Editing an antibody Fv against a Streptomyces DUF1876 protein

The target is a DUF1876 domain-containing protein from an unclassified Streptomyces.

Target sequence: MVEVAGWHVEIEFDEDETHTKAAALLRLRDGAELRAHGKATRDRKDPDERRIGEELAGARALTDLAEQLTAKAQGEVKELRRQ

Starting Fv, numbered sequentially along each chain: VH: QVQLVQSGAEVKKPGSSVKVSCKASGGIFDIGSIGWVRQAPGQGLEWVGSVLPLLDITNYARKFQGRVTITADKSSNIAYMELTSLRFEDTAVYYCAREQKHFDAELPNNRYRYMDVWGQGTTVTVSS VL: QSALTQPPSASGSPGQSVTISCTGTYNDDDWDDSVSWYQQHAGKVPKLMIFEDSKRPSGVPDRFSGSKSGNTASLTVSGLQAEDEADYYCSSWDYDNYRWVFGGGTKLTVL

The two are predicted to dock like this:
């Protein structure tokens, strides 16, 4: 029997004329919720910049989330080694 | 204690390049970014750029874009800052610093960033 | 580009309180980025004194306090002592431009 486990990361965008803000959420099985954020500033003169802003803001939110996960895991490893 | 130890002072000619190293004790690069901040004689602190070693992501101050390259070697815990096409105004003490982040789930638009551990500084003098 | 504005100097006598301001400029939003404060004695490396607007690292005396309201952050040094004479810098990560910004620094003199 193969157990399949995974994470679902939800990313929402909040956009105005000059900014794209990304909010990422990951819920872990231990009950922790990790919330990460990214932002991109857009030039109002470039109407096709919305997709690029979403890509950049999203990438920044995911980078932020990766940092949080790394810090969490490293703290837990240190705690286990102290026992 | 975490410590950042930088390479020694450099004297360079205009138009040349300098590469400053910053060695971190322990596993500092696994958790956060290393920033580079310079201070010209009698002047304030000026950010040059940063690297996130986990993902090799860099950010450079616009003023240095095209002249600076910041890298990190996680296996040795050494970050590097290379500045090319040196000018007299690049004369400064160059610090590396560990950047820390603390995330606030209650205030999603907030970022808690600060530089908690600083290297001793590397004096770079550009003179003819 | 955003800037953090500090007075170039501040002074006080031993035992007094001195407040150093740090003002950011934002066109459309309140200043949401956290502020940190660094102390630098002449010829020495900067040292973190306040982070996350108002928190002190271990080893920093509680006579150093920080606050932020609107677009202005403040560092207050109470019970002023001779060793507090130094340069003080505020700093923030500018999320709009993905860069660090430092204030110009304030030279604190203890009379």
């Amino acid at each position: 029997m193969v157990e399949v486990a995974g994470w679902h990361v939800e990313i929402e965008f909040d956009e105005d004329e000059t900014h794209t803000k990304a909010a990422a959420l990951l819920r872990l099985r231990d009950g922790a919720e990790l919330r990460a954020h990214g932002k991109a500033t857009r030039d109002r003169k470039d109407p096709d910049e919305r997709r690029i802003g979403e890509e950049l803001a999203g990438a920044r939110a995911l980078t932020d989330l990766a940092e949080q996960l790394t810090a969490k895991a490293q703290g837990e490893v240190k705690e286990l080694r102290r026992q | 204690q975490v410590q950042l130890v930088q390479s020694g002072a450099e004297v360079k000619k205009p138009g040349s390049s300098v590469k400053v190293s910053c060695k971190a004790s322990g596993g500092i690069f696994d958790i956060g970014s290393i920033g580079w901040v310079r201070q010209a004689p009698g002047q304030g602190l000026e950010w040059v750029g940063s690297v996130l070693p986990l993902l090799d992501i860099t950010n450079y101050a616009r003023k240095f874009q095209g002249r600076v390259t910041i890298t990190a070697d996680k296996s040795s815990n050494i970050a590097y800052m290379e500045l090319t096409s040196l000018r007299f105004e690049d004369t400064a003490v160059y610090y590396c610093a560990r950047e820390q982040k603390h995330f606030d789930a209650e205030l999603p638009n907030n970022r808690y960033r600060y530089m908690d551990v600083w290297g001793q500084g590397t004096t770079v003098t550009v003179s003819s | 580009q955003s800037a953090l504005t500090q007075p170039p100097s501040a002074s006080g006598s031993p035992g007094q309180s001195v407040t150093i301001s740090c003002t950011g400029t934002y066109n459309d939003d309140d200043w949401d980025d956290s502020v940190s404060w660094y102390q630098q004695h002449a010829g020495k490396v900067p040292k973190l004194m306040i982070f996350e607007d108002s928190k002190r690292p271990s080893g920093v005396p509680d006579r150093f306090s920080g606050s932020k309201s609107g677009n202005t952050a403040s560092l207050t040094v109470s019970g002023l002592q001779a060793e507090d004479e130094a340069d003080y810098y505020c700093s923030s990560w500018d999320y709009d431009n993905y860069r660090w910004v430092f204030g110009g620094g304030t030279k604190l003199t203890v009379l």

Every structure and binding outcome here is a computed prediction, and none has been measured.

Step 1 combines heavy-chain S33N and F103V with light-chain Y98Q. Predicted binding seems weaker than for the incumbent, the best design so far, which is still the starting Fv. Originally, S33 in CDR-H1 grazes target E67, F103 in CDR-H3 rests against target D64 and Q68, and Y98 in CDR-L3 lies against target R60. The variant cannot be placed reliably. Losing both aromatic rings may matter, but the edits cannot be judged separately.

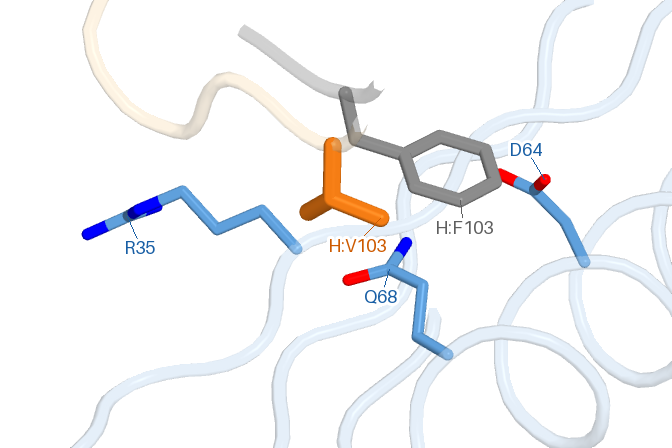
Heavy-chain F103V, overlaid on the earlier pose near target R35, D64 and Q68, with the old side chain gray, the new one orange and target residues blue. Dashes in these pictures mark polar contacts in a single prediction; a bond that most other predictions lack is treated as absent in the text.

Step 2 makes heavy-chain F103Y and R111Q with light-chain Y95G, and the binder is predicted to bind much as before. Y103 keeps the contact with target Q68, leaves D64 and hydrogen-bonds to the backbone of R35. Its CDR-H3 neighbor R111 gives up a salt bridge to target D64 and a hydrogen bond to H37, which glutamine only brushes. Light-chain position 95 stays marginal. Gains and losses may cancel, and the incumbent stays.

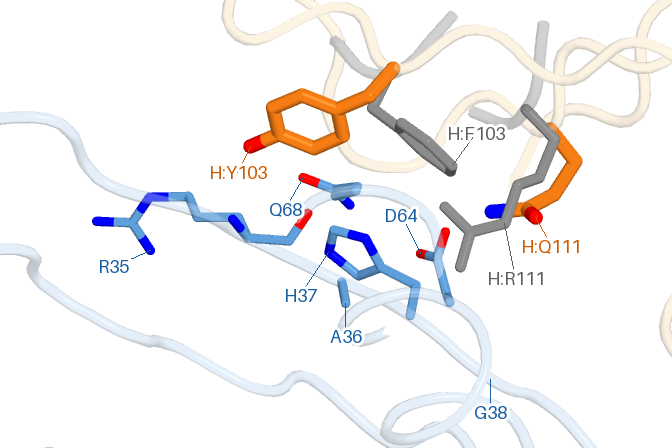
Heavy-chain F103Y and R111Q with target R35, A36, H37, G38, D64 and Q68.

Step 3, heavy-chain F103L alone, appears detrimental to predicted binding. The phenylalanine lies against D64 and Q68 on the target helix, whereas the leucine variant finds no dependable pose. Both side chains are hydrophobic, so the site probably favors the reach and flat face of a ring.

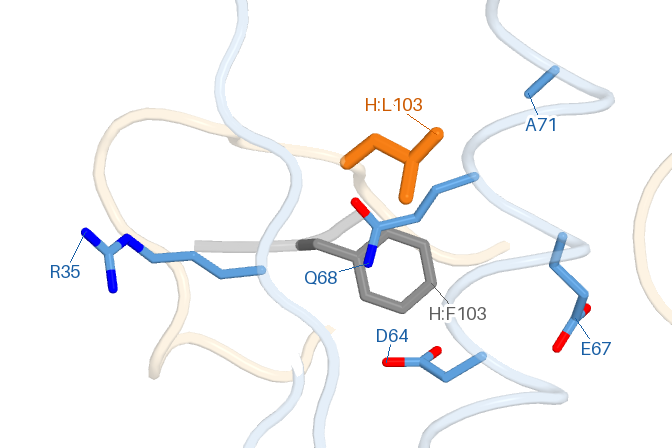
Heavy-chain F103L, overlaid on the earlier pose near target R35, D64, E67, Q68 and A71.

Step 4 is light-chain Y98F, which the model suggests lowers affinity. The tyrosine leans on target R60, a common pairing of an aromatic ring with arginine. Phenylalanine removes only the hydroxyl, yet the binding pose becomes uncertain. The hydroxyl seems to matter, although the contacts do not show why.

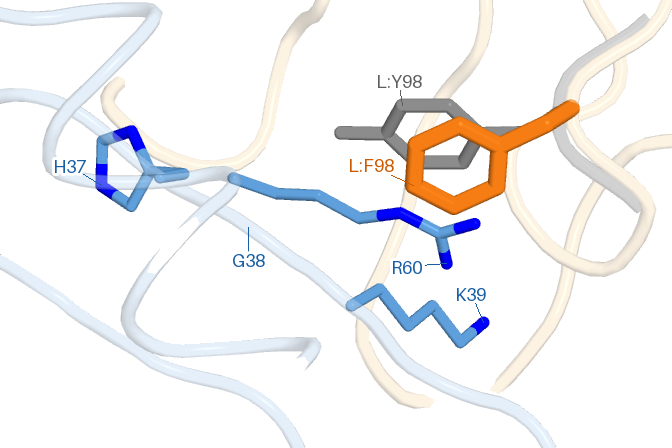
Light-chain Y98F, overlaid on the earlier pose near target H37, G38, K39 and R60.

Step 5 gives the light-chain D96P form, which is expected to grip less tightly. D96, in CDR-L3, forms a salt bridge with target K39 and a backbone hydrogen bond to T41, both on a strand. No trustworthy pose emerges with proline. It removes the charge, lacks a backbone NH and restricts the loop, any of which could disturb this pairing.

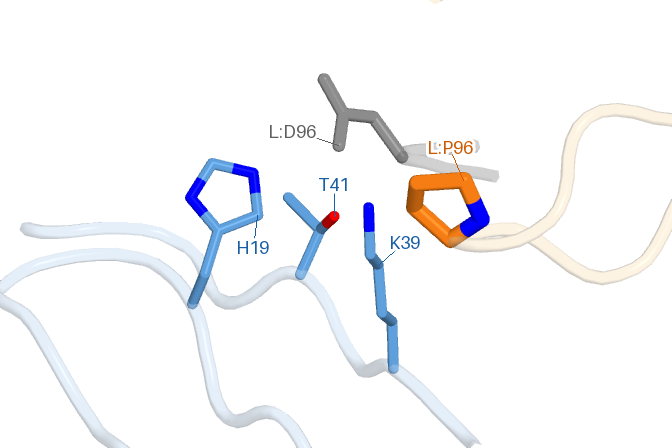
Light-chain D96P with target H19, K39 and T41.

Step 6 joins heavy-chain L52D and F103L with light-chain Y95F, and predicted binding falls below the incumbent's. L52, in CDR-H2, sits against target E67, so aspartate could bring like charges together, while light-chain Y95 only skims target K39. The new contacts cannot be resolved. F103L was unfavorable by itself, so this says little about the other edits.

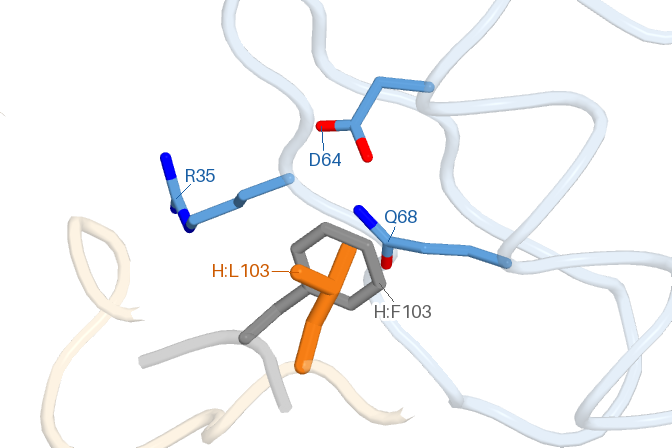
Heavy-chain F103L with target R35, D64 and Q68.

Step 7 makes heavy-chain I31S, and the binder is now predicted to bind more readily. In CDR-H1, the isoleucine makes only glancing contact with target A71 and Q74, and the serine just grazes Q74. These contacts do not explain the gain, though a small polar residue may suit the interface rim better than a largely exposed hydrophobic one. I31S is carried forward in the new incumbent.

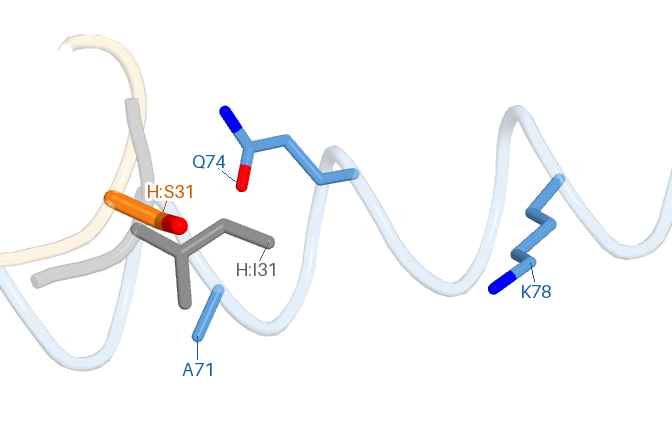
Heavy-chain I31S with target A71, Q74 and K78.

Step 8, light-chain D30W, appears inconsequential for predicted binding. In CDR-L1, the aspartate's salt bridge to target K21 gives way to a tryptophan spread across target D14, K21, A22, A23 and H37. Light-chain D29 takes over the pairing with K21, which may cushion the change. A broader contact need not be a better one, and the edit is not kept.

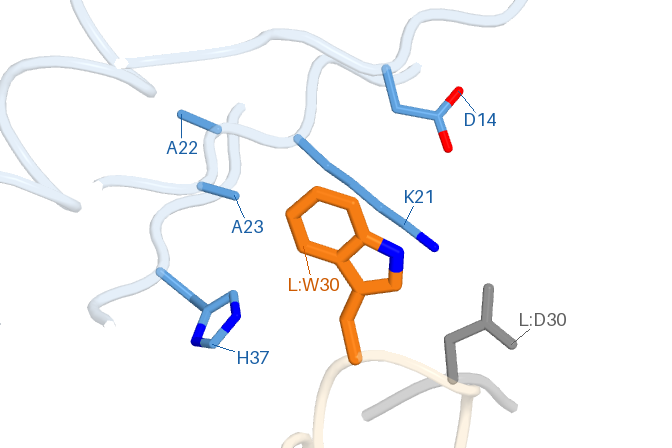
Light-chain D30W with target D14, K21, A22, A23 and H37.

Step 9 is heavy-chain L52F, which probably lowers affinity according to the model. Leucine fits against target E67, but the phenylalanine variant has no convincing placement. The larger, stiffer ring may crowd the helix or its own loop.

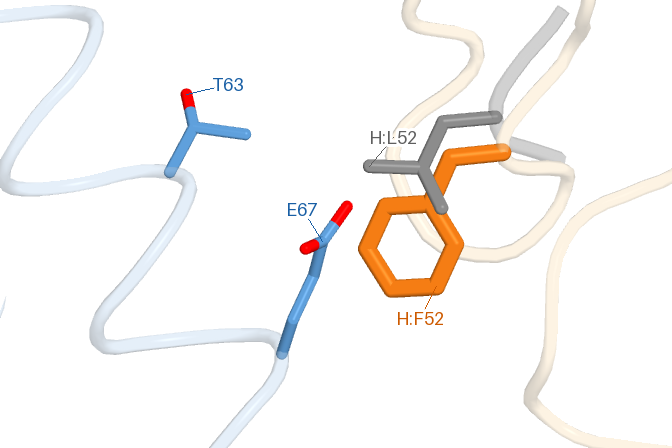
Heavy-chain L52F with target T63 and E67.

Step 10 brings heavy-chain A105Y and R111N together with light-chain Y95E, and this form is predicted to grip about as tightly. Y105 brushes target L34, R35 and Q68, where alanine made no lasting contact. N111 loses the arginine's bonds to target H37 and D64. Light-chain E95 settles against the oppositely charged target K39, while light-chain D28 and D30 lose salt bridges to K39 and K21, respectively. This looks like another even trade, and the incumbent stands.

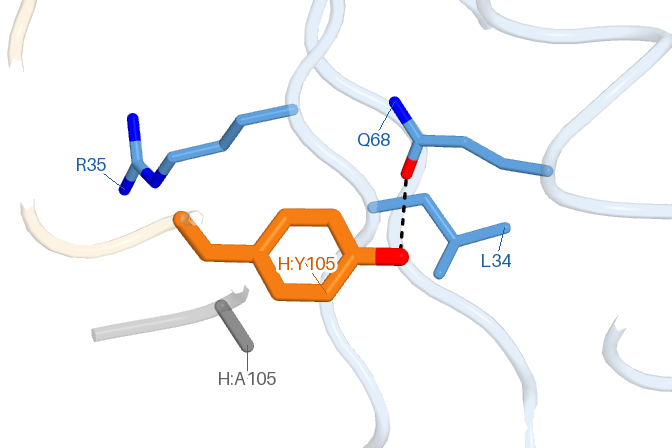
Heavy-chain A105Y with target L34, R35 and Q68.

Step 11 combines heavy-chain L52N and R111K with light-chain Y98Q, and computed binding seems weaker than the incumbent's. N52 hydrogen-bonds to target E67, but nearby heavy-chain L55 and I57 lift off target T63. K111 keeps the positive charge yet holds neither target D64 nor H37, perhaps for want of arginine's broad, forked tip. Light-chain Q98 barely reaches target R60. The new hydrogen bond apparently cannot cover these losses.

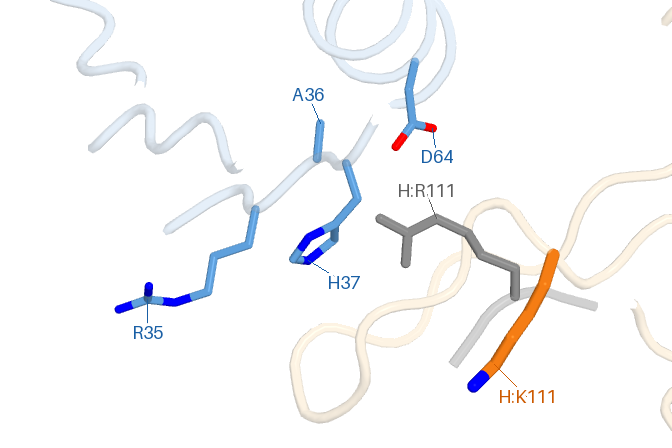
Heavy-chain R111K with target R35, A36, H37 and D64.

Step 12 makes heavy-chain L54Q with light-chain Y95L and D96E, and the binder is expected to bind less readily. Heavy-chain position 54 still contacts target T70, and light-chain position 95 still skims K39. E96 retains the hydrogen bond to target H19 and the salt bridge to K39 and packs against both, but loses the backbone bond to T41. That loss may contribute, though no edit is isolated.

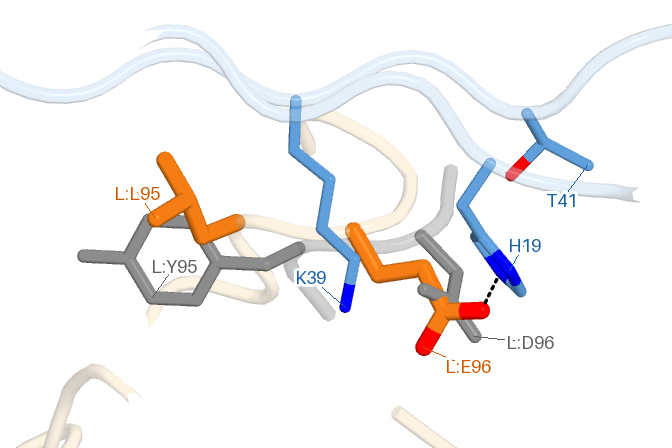
Light-chain D96E and Y95L with target H19, K39 and T41.

Step 13, light-chain D28F, appears to harm predicted binding. This CDR-L1 aspartate forms salt bridges with target K21 and K39, whereas phenylalanine makes no stable contact. Light-chain D30 also loses target K21, and light-chain W31 comes away from H37. The negative charge probably helps hold the whole loop against the lysines.

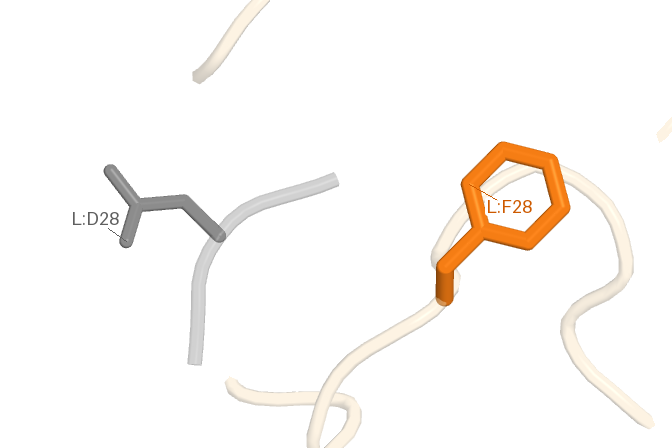
Light-chain D28F, with the old binder overlaid on the new pose and no target residue near enough to draw.

Step 14 is light-chain W31R, which the model indicates reduces affinity. The tryptophan covers target H37, G38 and K39, where glycine leaves room for a flat ring. Arginine finds no steady partner. The likely cost is lost packing with nothing gained in return.

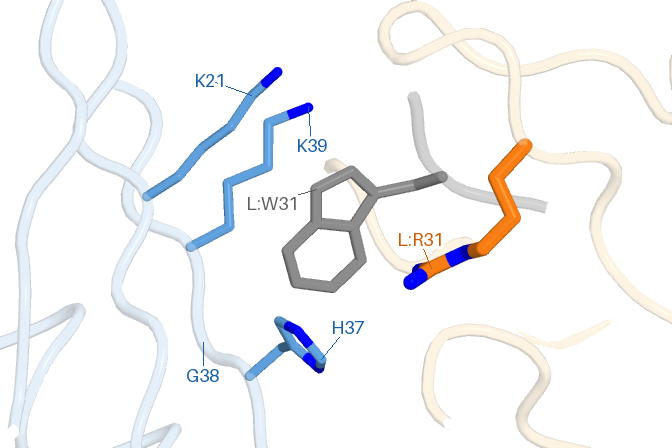
Light-chain W31R with target K21, H37, G38 and K39.

Step 15 unites heavy-chain F103Y with light-chain W31K and D96Y, and this form is predicted to grip far more tightly. The pose shifts. Where heavy-chain F103 lay against target E67 and Q68, tyrosine packs against D64 and Q68 and hydrogen-bonds to D64. Light-chain Y96 trades the aspartate's side-chain bonds for packing against target H19 and K39, with a backbone-to-backbone hydrogen bond to T41.

Light-chain K31, like the arginine before it, makes no lasting contact. This time, however, heavy-chain N109 packs against target H37, heavy-chain R111 bonds to its backbone, and light-chain D30 settles onto K39, which may offset the missing tryptophan. The credit belongs to the combination, and all three edits pass into the new incumbent.

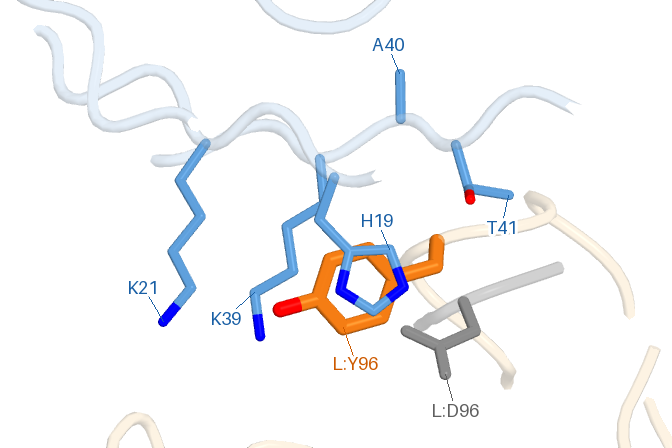
Light-chain D96Y with target H19, K21, K39, A40 and T41.

Step 16 combines heavy-chain R111Q with light-chain S54N and Y96N, and predicted binding seems far weaker than the incumbent's. Q111 hydrogen-bonds to target D64 but loses the salt bridge and the hold on H37. Light-chain N96 keeps a backbone bond to target T41 but no longer packs against H19 and K39. Light-chain position 54, in CDR-L2, has no steady contact either way, while light-chain D28 and D32 lose salt bridges to target K21 and K39, respectively. The lost ring and arginine are plausible causes, but their shares are unknown.

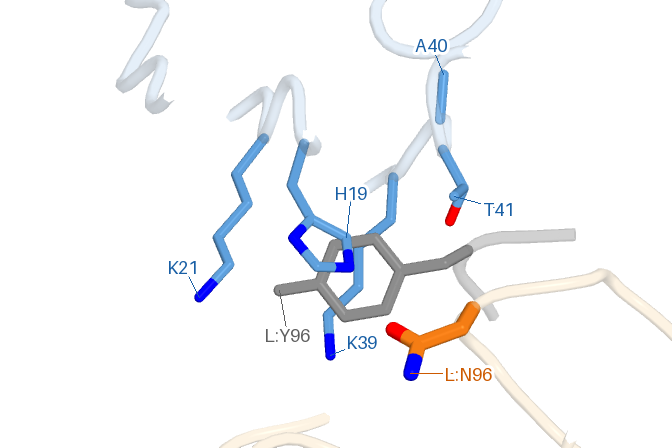
Light-chain Y96N with target H19, K21, K39, A40 and T41.

The best design overall comes from step 15 and carries heavy-chain I31S and F103Y with light-chain W31K and D96Y. It is predicted to bind far better than the start, with moderate confidence in the modelled interface.

Its sequence is: VH: QVQLVQSGAEVKKPGSSVKVSCKASGGIFDSGSIGWVRQAPGQGLEWVGSVLPLLDITNYARKFQGRVTITADKSSNIAYMELTSLRFEDTAVYYCAREQKHYDAELPNNRYRYMDVWGQGTTVTVSS VL: QSALTQPPSASGSPGQSVTISCTGTYNDDDKDDSVSWYQQHAGKVPKLMIFEDSKRPSGVPDRFSGSKSGNTASLTVSGLQAEDEADYYCSSWDYYNYRWVFGGGTKLTVL

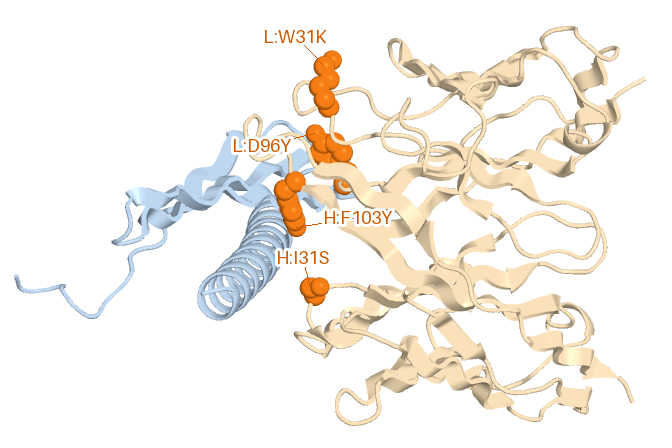
The whole final complex, with the target pale blue, the binder pale orange and side chains that differ from the start as orange spheres.

On the target's helical surface, the predictions favor heavy-chain leucines at 52, 54 and 55 and isoleucine at 57 over target T63, E67 and T70, with heavy-chain K101 pairing with E67. They favor an aromatic ring at heavy-chain 103 against target D64 and Q68, tyrosine at light-chain 98 against target R60, and serine over isoleucine at heavy-chain 31. Heavy-chain R111 links target D64 to H37, which heavy-chain N109 also holds, although two earlier combinations replaced that arginine without a net predicted loss.

On the strands, the predictions favor acidic light-chain residues at 28, 30 and 32 facing target K21 and K39, with position 30 tolerating tryptophan. Light-chain Y95 and Y96 pack against target K39, and Y96 also covers H19 and pairs with the T41 backbone. The clearest edits to avoid, each unfavorable alone in the models, are heavy-chain F103L and L52F and light-chain Y98F, D96P, D28F and W31R. Giving up light-chain W31 is favored only as part of the combination that shifts the pose.